A tyrosine in a loop marks the binding site on this target, an ASCH domain-containing protein from Pseudomonadota. The site also holds a phenylalanine, tryptophans and charged side chains, and the starting design is a 63-residue minibinder that lies across them. All structures and binding effects here come from computation, not measurement.

Target sequence: MARIKALSIVAPGGSRIASGEKTLEVRRWRPNLGADEDLLIVENRCFLYRDGDIDPDGRAVAVVRISGVRAFTPNDIEAACASSYEDGWLAWEISHLRPIAKPFPAIAARKIYTLDVEDEFLREK

Starting binder: MKKITIIVNLDNVSNETLDELVAKSESYDPDVGVMRFKLSETERLRVEIDDDGKIVEITYIIL

Structure prediction before any mutation:
């Protein structure tokens, strides 16, 4: 059993991270996450609008790290797979991508939360 | 381009209603809580949601 921090990203954003297409995450806030801490990417289908909302049908697809946080710029839209740009948004630089060999069910929640996961589920491709 | 921004506090909007708004939107950036609507060829609407699911800002944009 491993305790891991998690971030939920609505489909298809999680799968795009797992494939390497999406190399930036965009948020208005900085992660409470050290550069050496693993982050589990959970892909949800239902939008989560408010703190406390959960999606019980989330799917864990990858483990990453966030190597840096910087201002989001218009040149970052493609790498973030974003729809637009606004001044003041932050780009989280995704690094150390480890796609999960067998994506598995995980509860999706807002912001950075924690999950207890069997160690064998985190086996990478 | 001209913008009119209205600060609001619409706190009784259900998740079902928010889903309907997203479905009608031209785009939605869920990680930053911004919906964008095309009202006409020259008019856009930007709607921002906070972390409590409240609509907090509406911007009317004339291109």
């Amino acid at each position: 059993m491993a305790r891991i921090k998690a971030l939920s990203i609505v489909a298809p954003g999680g799968s795009r991270i797992a494939s390497g297409e999406k190399t930036l995450e965009v948020r208005r806030w900085r992660p409470n996450l050290g550069a050496d801490e693993d982050l589990l990417i959970v892909e949800n289908r239902c939008f989560l609008y408010r703190d406390g909302d959960i999606d019980p049908d989330g799917r864990a697809v990858a483990v990453v790290r966030i190597s840096g946080v910087r201002a989001f710029t218009p040149n970052d839209i493609e790498a973030a797979c974003a729809s637009s740009y606004e001044d003041g948004w932050l780009a989280w630089e995704i690094s150390h991508l480890r796609p999960i060999a067998k994506p598995f069910p995980a509860i999706a929640a807002r912001k950075i939360y924690t999950l207890d996961v069997e160690d064998e589920f985190l086996r990478e491709k | 381009m001209k913008k009119i921004t209205i600060i609001v506090n619409l706190d009784n909007v259900s998740n079902e209603t928010l889903d309907e708004l997203v479905a009608k939107s031209e785009s939605y950036d869920p990680d930053v809580g911004v919906m964008r609507f095309k009202l006409s060829e020259t008019e856009r609407l930007r709607v921002e949601i906070d972390d409590d699911g409240k609509i907090v800002e509406i911007t009317y944009i004339i291109l």

Changes always refer to the binder. Each mutant is made from, and compared with, the working design, meaning the best so far.

Problem: What do D19Y in helix 1 and V34R and R36H in strand 3 do together?

Solution: The mutant ranks far worse and is dropped. In the starting design, D19 hydrogen-bonds to target Y49, V34 rests on target W89, and R36 engages target S84 and E86. The mutant has no reliable modelled placement, so contacts cannot apportion the blame.

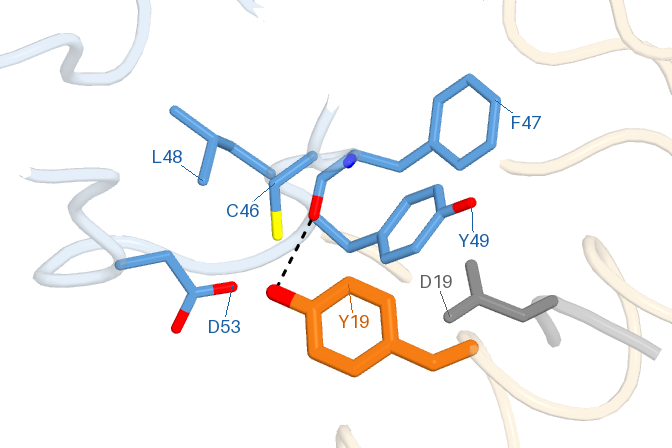
D19Y is shown near target F47, Y49 and D53, with the old side chain gray, the new one orange and target residues blue. Throughout, dashed lines are the polar contacts of just the one model drawn; some don't hold up in repeat predictions, and the text doesn't count them.

Problem: How does V34R fare alone?

Solution: Predicted binding is much weaker. The arginine still meets target W89 and adds a salt bridge to target E86, but it approaches the positive target R28, and binder D29 loses its hydrogen bonds. Repulsion and bulk probably outweigh the new charge pair, so valine stays.

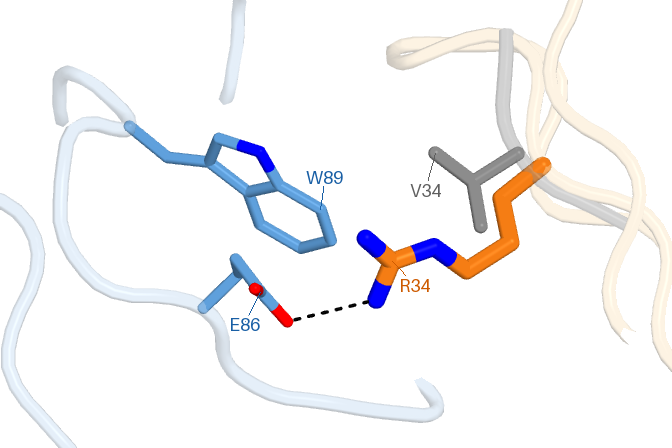
V34R is shown with target E86 and W89.

Problem: What follows from V22E in helix 1, R36Q in strand 3 and E48D in strand 4?

Solution: The predicted effect is negative, and none is kept. E22 touches target F47 but loses valine's contact with target Y49, while Q36 gives up arginine's bonds to target S84 and E86. D48 still pairs with target R28, making the other two changes likelier causes.

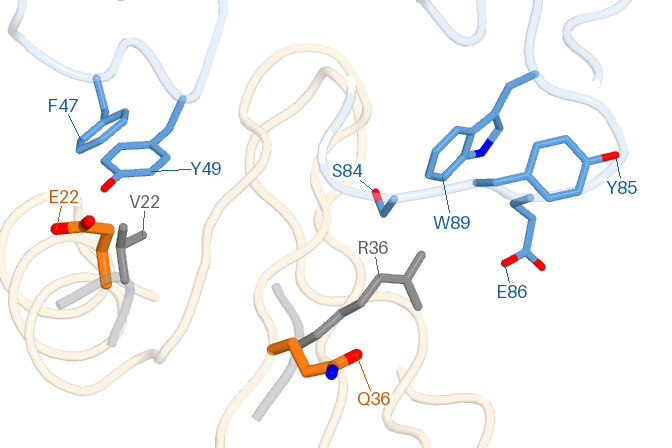
R36Q and V22E appear with target F47, Y49, S84 and E86.

Problem: What happens with D51Y, in the loop after strand 4?

Solution: It scores about level with the working design and is not adopted. Aspartate's salt bridges to target R110 and K111 give way to tyrosine packing against target W29 and R110, along with new hydrogen bonds. The trade appears roughly even.

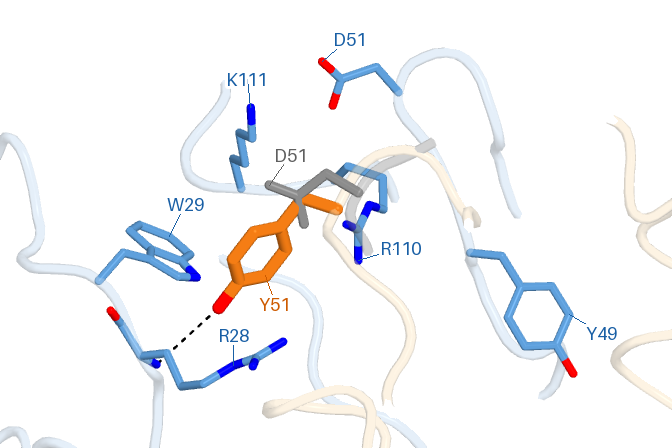
D51Y is drawn among target R28, W29, R110 and K111.

Problem: How do the loop changes V32Q and D52E combine with R36Y?

Solution: They are predicted to diminish binding and are discarded. Q32 and E52 preserve their predecessors' contacts. Y36 offers target E86 a hydrogen bond in place of a salt bridge, and neither it nor binder D29 still bonds to target S84. Those losses may explain the decline.

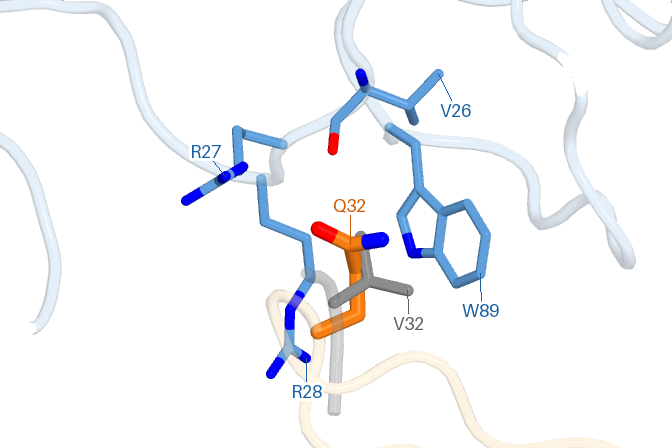
V32Q is shown beside target V26, R27, R28 and W89.

Problem: What comes of S27N in strand 2, D31T in the following loop and E48Y in strand 4?

Solution: The mutant scores far below the working design, which stands. D31 and E48 ordinarily form salbridges with target R27 and R28, respectively, and both charges disappear. That may matter, but the predicted complex is too uncertain to show new contacts.

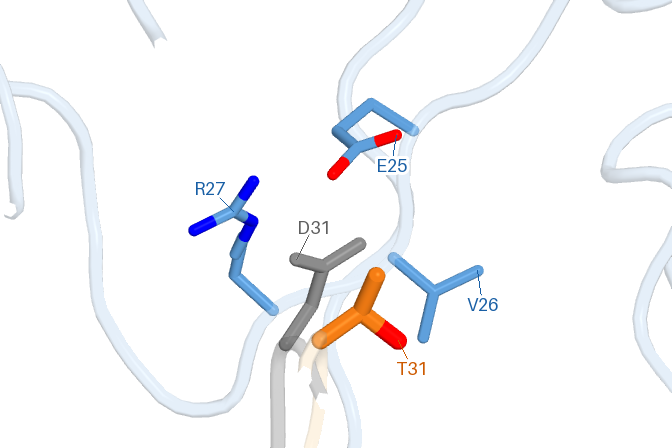
D31T appears with target E25, V26 and R27.

Problem: What does V22K do in helix 1?

Solution: Its predicted effect is strongly negative, so V22 remains. Valine nestles against the rings of target F47 and Y49. No dependable arrangement emerges for lysine, but a long, charged side chain plausibly suits this aromatic patch poorly, in keeping with the mutant carrying V22E.

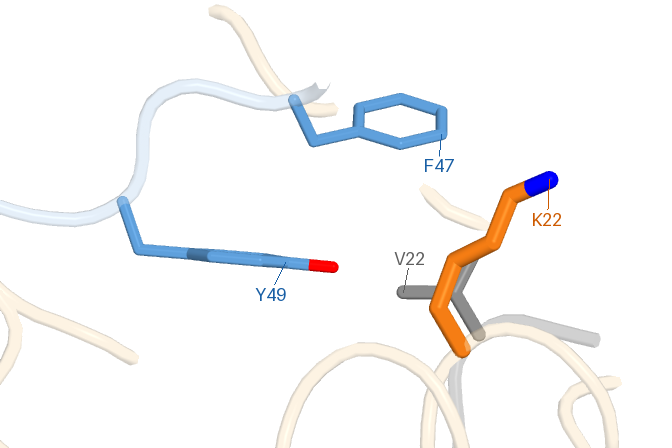
V22K is drawn with target F47 and Y49.

Problem: How does D29L, in strand 2, compare?

Solution: Predicted binding is essentially unchanged, and aspartate stays. Leucine cannot make aspartate's hydrogen bonds to target S83 and S84 but still lies against target W89. Either those bonds contribute little or nonpolar packing compensates.

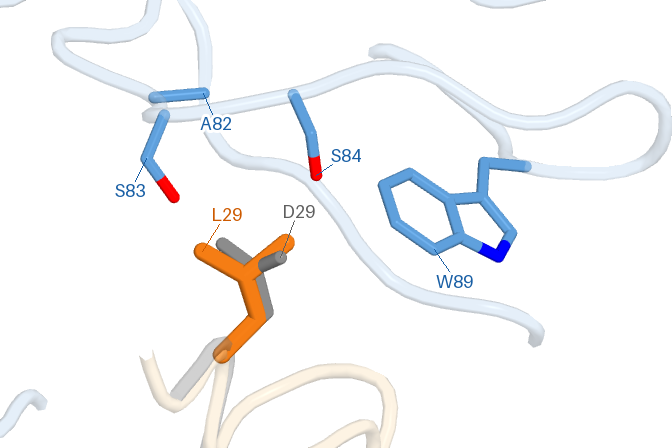
D29L is shown with target S83, S84 and W89.

Problem: What about L18K in helix 1, together with D29H and V32Y?

Solution: This combination ranks far worse and is set aside. L18 normally touches target Y49, and V32 fits among target V26, R27, R28 and W89. Added charge or crowding could hurt, but without a trustworthy modelled complex no single change can be blamed.

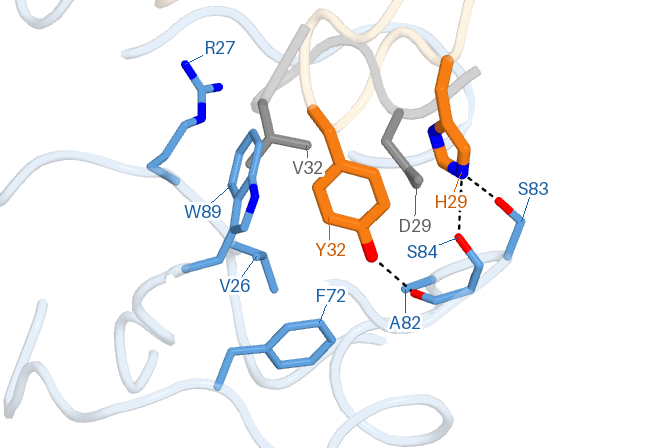
V32Y and D29H appear with target V26, R27, S83 and W89.

Problem: What is the effect of D29Q?

Solution: It is predicted to boost binding and joins the working design. Like aspartate, glutamine contacts target W89 and hydrogen-bonds to target S84, but it bonds to the side chain of target S83 instead of the backbone. The longer, neutral amide may fit this partly aromatic spot while supplying bonds that leucine cannot.

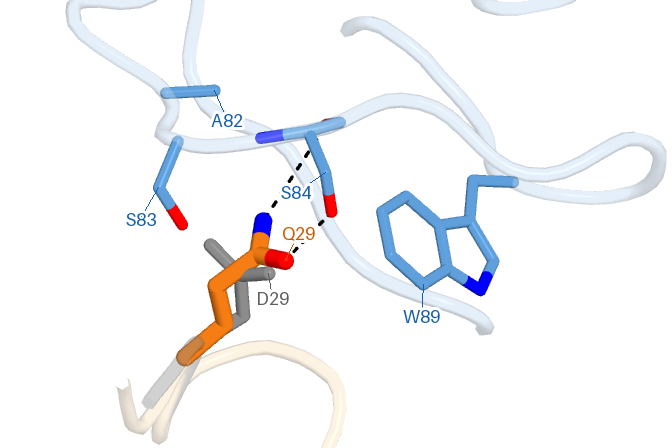
D29Q is drawn beside target S83, S84 and W89.

Problem: How do the loop changes S14F and D31N fare with R36K?

Solution: The mutant scores below the working design and is dropped. K36 retains arginine's bonds, and N31 exchanges a salt bridge with target R27 for a hydrogen bond to the target V26 backbone. F14 finds no lasting partner, while its binder neighbours V13 and N15 lose bonds to target R50, suggesting a disturbed loop.

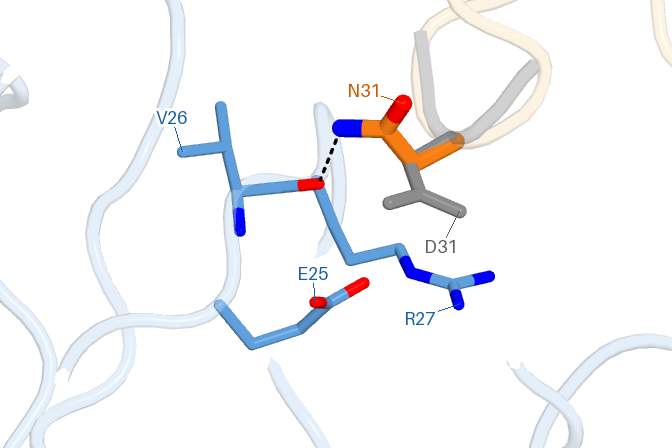
D31N is shown with target E25, V26 and R27.

Problem: What results from V13I and D31S in loops, plus E26V in strand 2?

Solution: Predicted binding is stronger, and all three carry forward. I13 keeps the backbone bond to target R50, and binder position 26 still has no stable target contact. S31 gives up the salt bridge to target R27 but bonds to the target V26 backbone and removes a negative charge near target E25. That relief may help, though it is not tested alone.

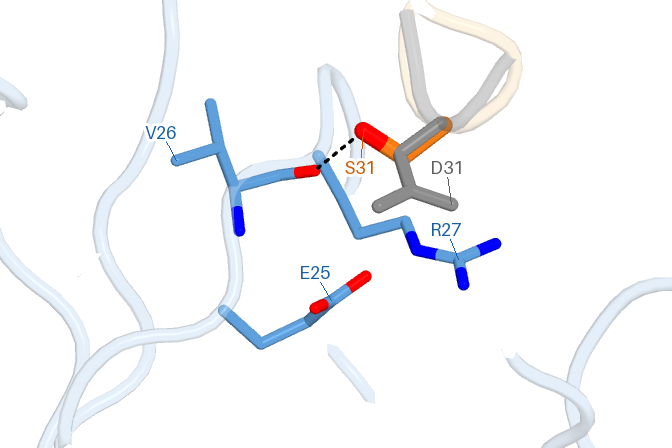
D31S appears beside target E25, V26 and R27.

Problem: What do Y28F in strand 2 and M35F and R36K in strand 3 produce?

Solution: The predicted effect is sharply negative, and none is retained. Beforehand, Y28 leans on target F47 and Y49, R36 bonds to target S84 and E86, and M35 has no consistent partner on the target. The mutant cannot be placed reliably, leaving the cause open.

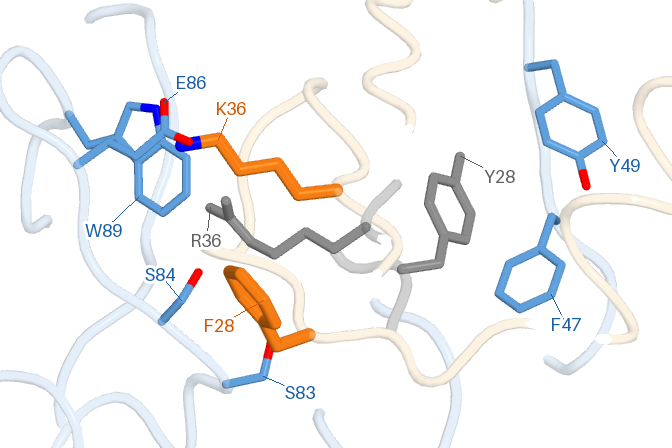
R36K and Y28F are laid onto the earlier design's pose, with target F47, Y49, S84 and E86.

Problem: What does Y28F do by itself?

Solution: It ranks far worse, so the working design holds. Without the hydroxyl, the ring keeps target F47 but loses target Y49, and binder D19 also loses contacts with that tyrosine. In this setting, the hydroxyl may help seat the binder against the target loop.

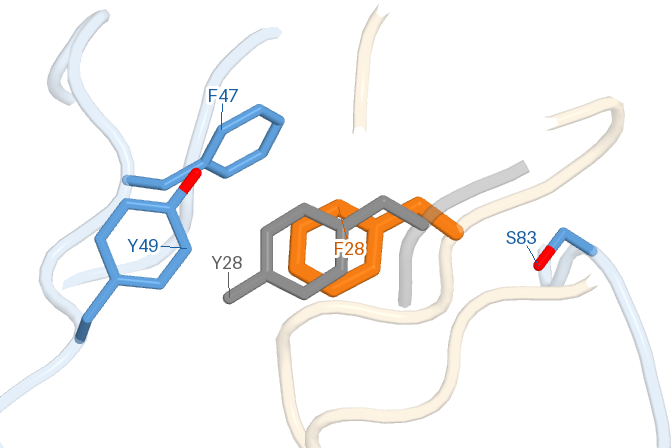
Y28F is drawn with target F47, Y49 and S83.

Problem: How does the loop change D11K combine with Y28F and R36K?

Solution: Predicted binding is far weaker, and the mutant is discarded. D11 has no persistent target contact to lose, and the new complex is too uncertain to interpret. Y28F is a plausible contributor, given its result alone.

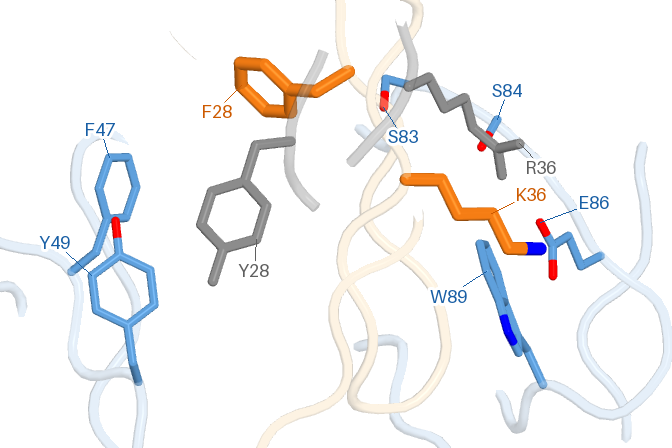
Y28F and R36K are overlaid on the earlier design's pose, near target F47, Y49, S84 and E86.

Problem: What happens when Y28F accompanies S14T in a loop and I55Y in strand 5?

Solution: The mutant ranks better and becomes the working design. F28 touches target F47 and gains a backbone hydrogen bond to target S83. T14 only grazes target R50, and Y55 makes no lasting target contact. Elsewhere, binder L10 gains target R50 and Q29 gains target A82, while V22 loses target F47. The companions may shift the binder's seating enough to accommodate phenylalanine, but their own contacts do not explain the reversal.

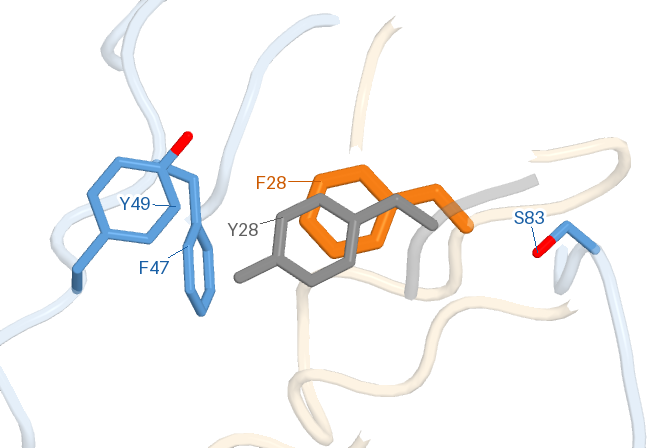
Y28F is shown beside target F47, Y49 and S83.

Problem: What follows from E20K in helix 1, R36Y in strand 3 and E41D in a loop?

Solution: The mutant scores below the working design and is not kept. Binder positions 20 and 41 have no stable target contacts before or after. Y36 again reduces the salt bridge with target E86 to a hydrogen bond, and it loses arginine's bond to the target Y85 backbone, a plausible but unproven cause.

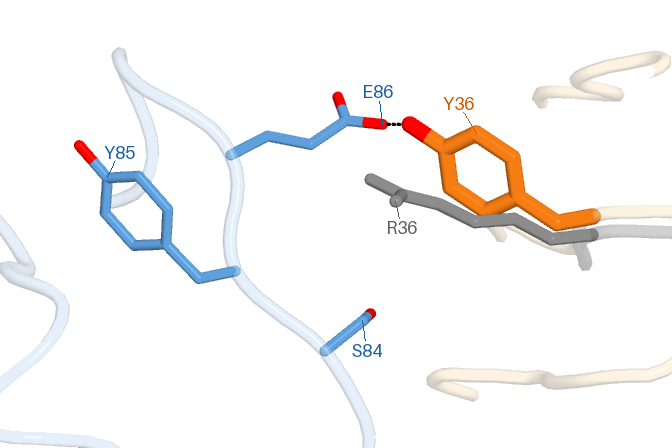
R36Y appears with target S84, Y85 and E86.

Problem: How does D50A, in the loop after strand 4, fare?

Solution: It ranks about the same, and aspartate stays. The hydrogen bond to target R110 uses the binder's backbone, so alanine preserves it. Binder D52 loses its salt bridge to target K111 at little apparent cost.

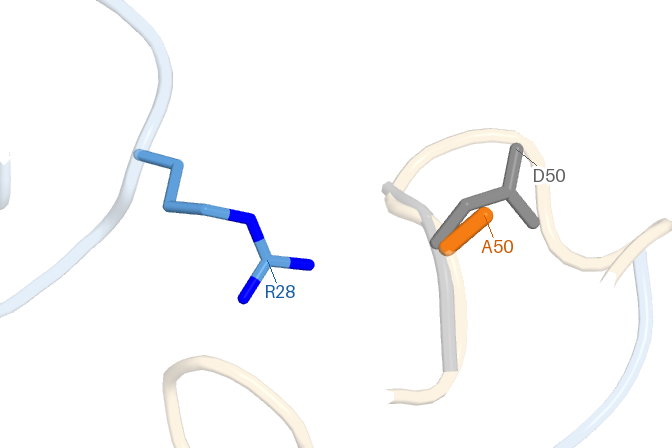
D50A is drawn with target R28.

The best design overall carries V13I, S14T, E26V, Y28F, D29Q, D31S and I55Y. It ranks far better than the start, and its interface is predicted with confidence.

Final binder: MKKITIIVNLDNITNETLDELVAKSVSFQPSVGVMRFKLSETERLRVEIDDDGKYVEITYIIL

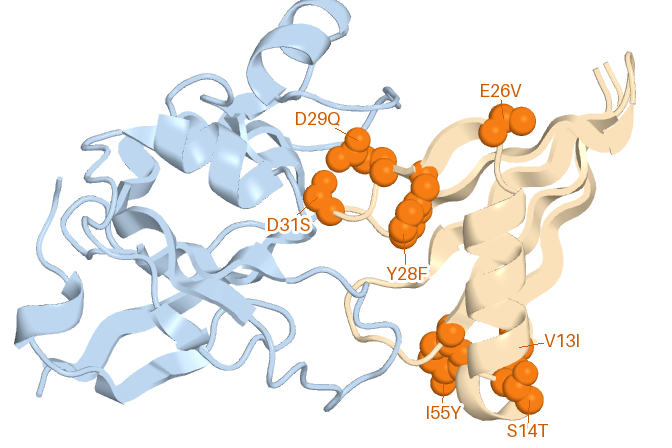
The whole final complex shows the target in pale blue and the binder in pale orange, with side chains that differ from the start as orange spheres.

The predictions favor nonpolar cover for the target's aromatic residues: binder L18, V22, P30 and I49 around target F47 and Y49, and compact valines at binder positions 32 and 34 against target W89. An aromatic ring at binder position 28 meets target F47, though phenylalanine is favored only alongside S14T and I55Y. Neutral hydrogen-bonding side chains suit binder position 29 and, less certainly, 31, with glutamine facing target S83 and serine facing the target V26 backbone.

The favored designs also keep complementary charges, with binder R36 and R46 at target E86 and binder E48 at target R28. Every mutant replacing R36 or E48 ranks worse, although each carries other changes. Binder positions 50 and 51 appear more tolerant. The clearest things to avoid, by these predictions, are Y28F on its own and long, positive side chains at binder positions 22 and 34.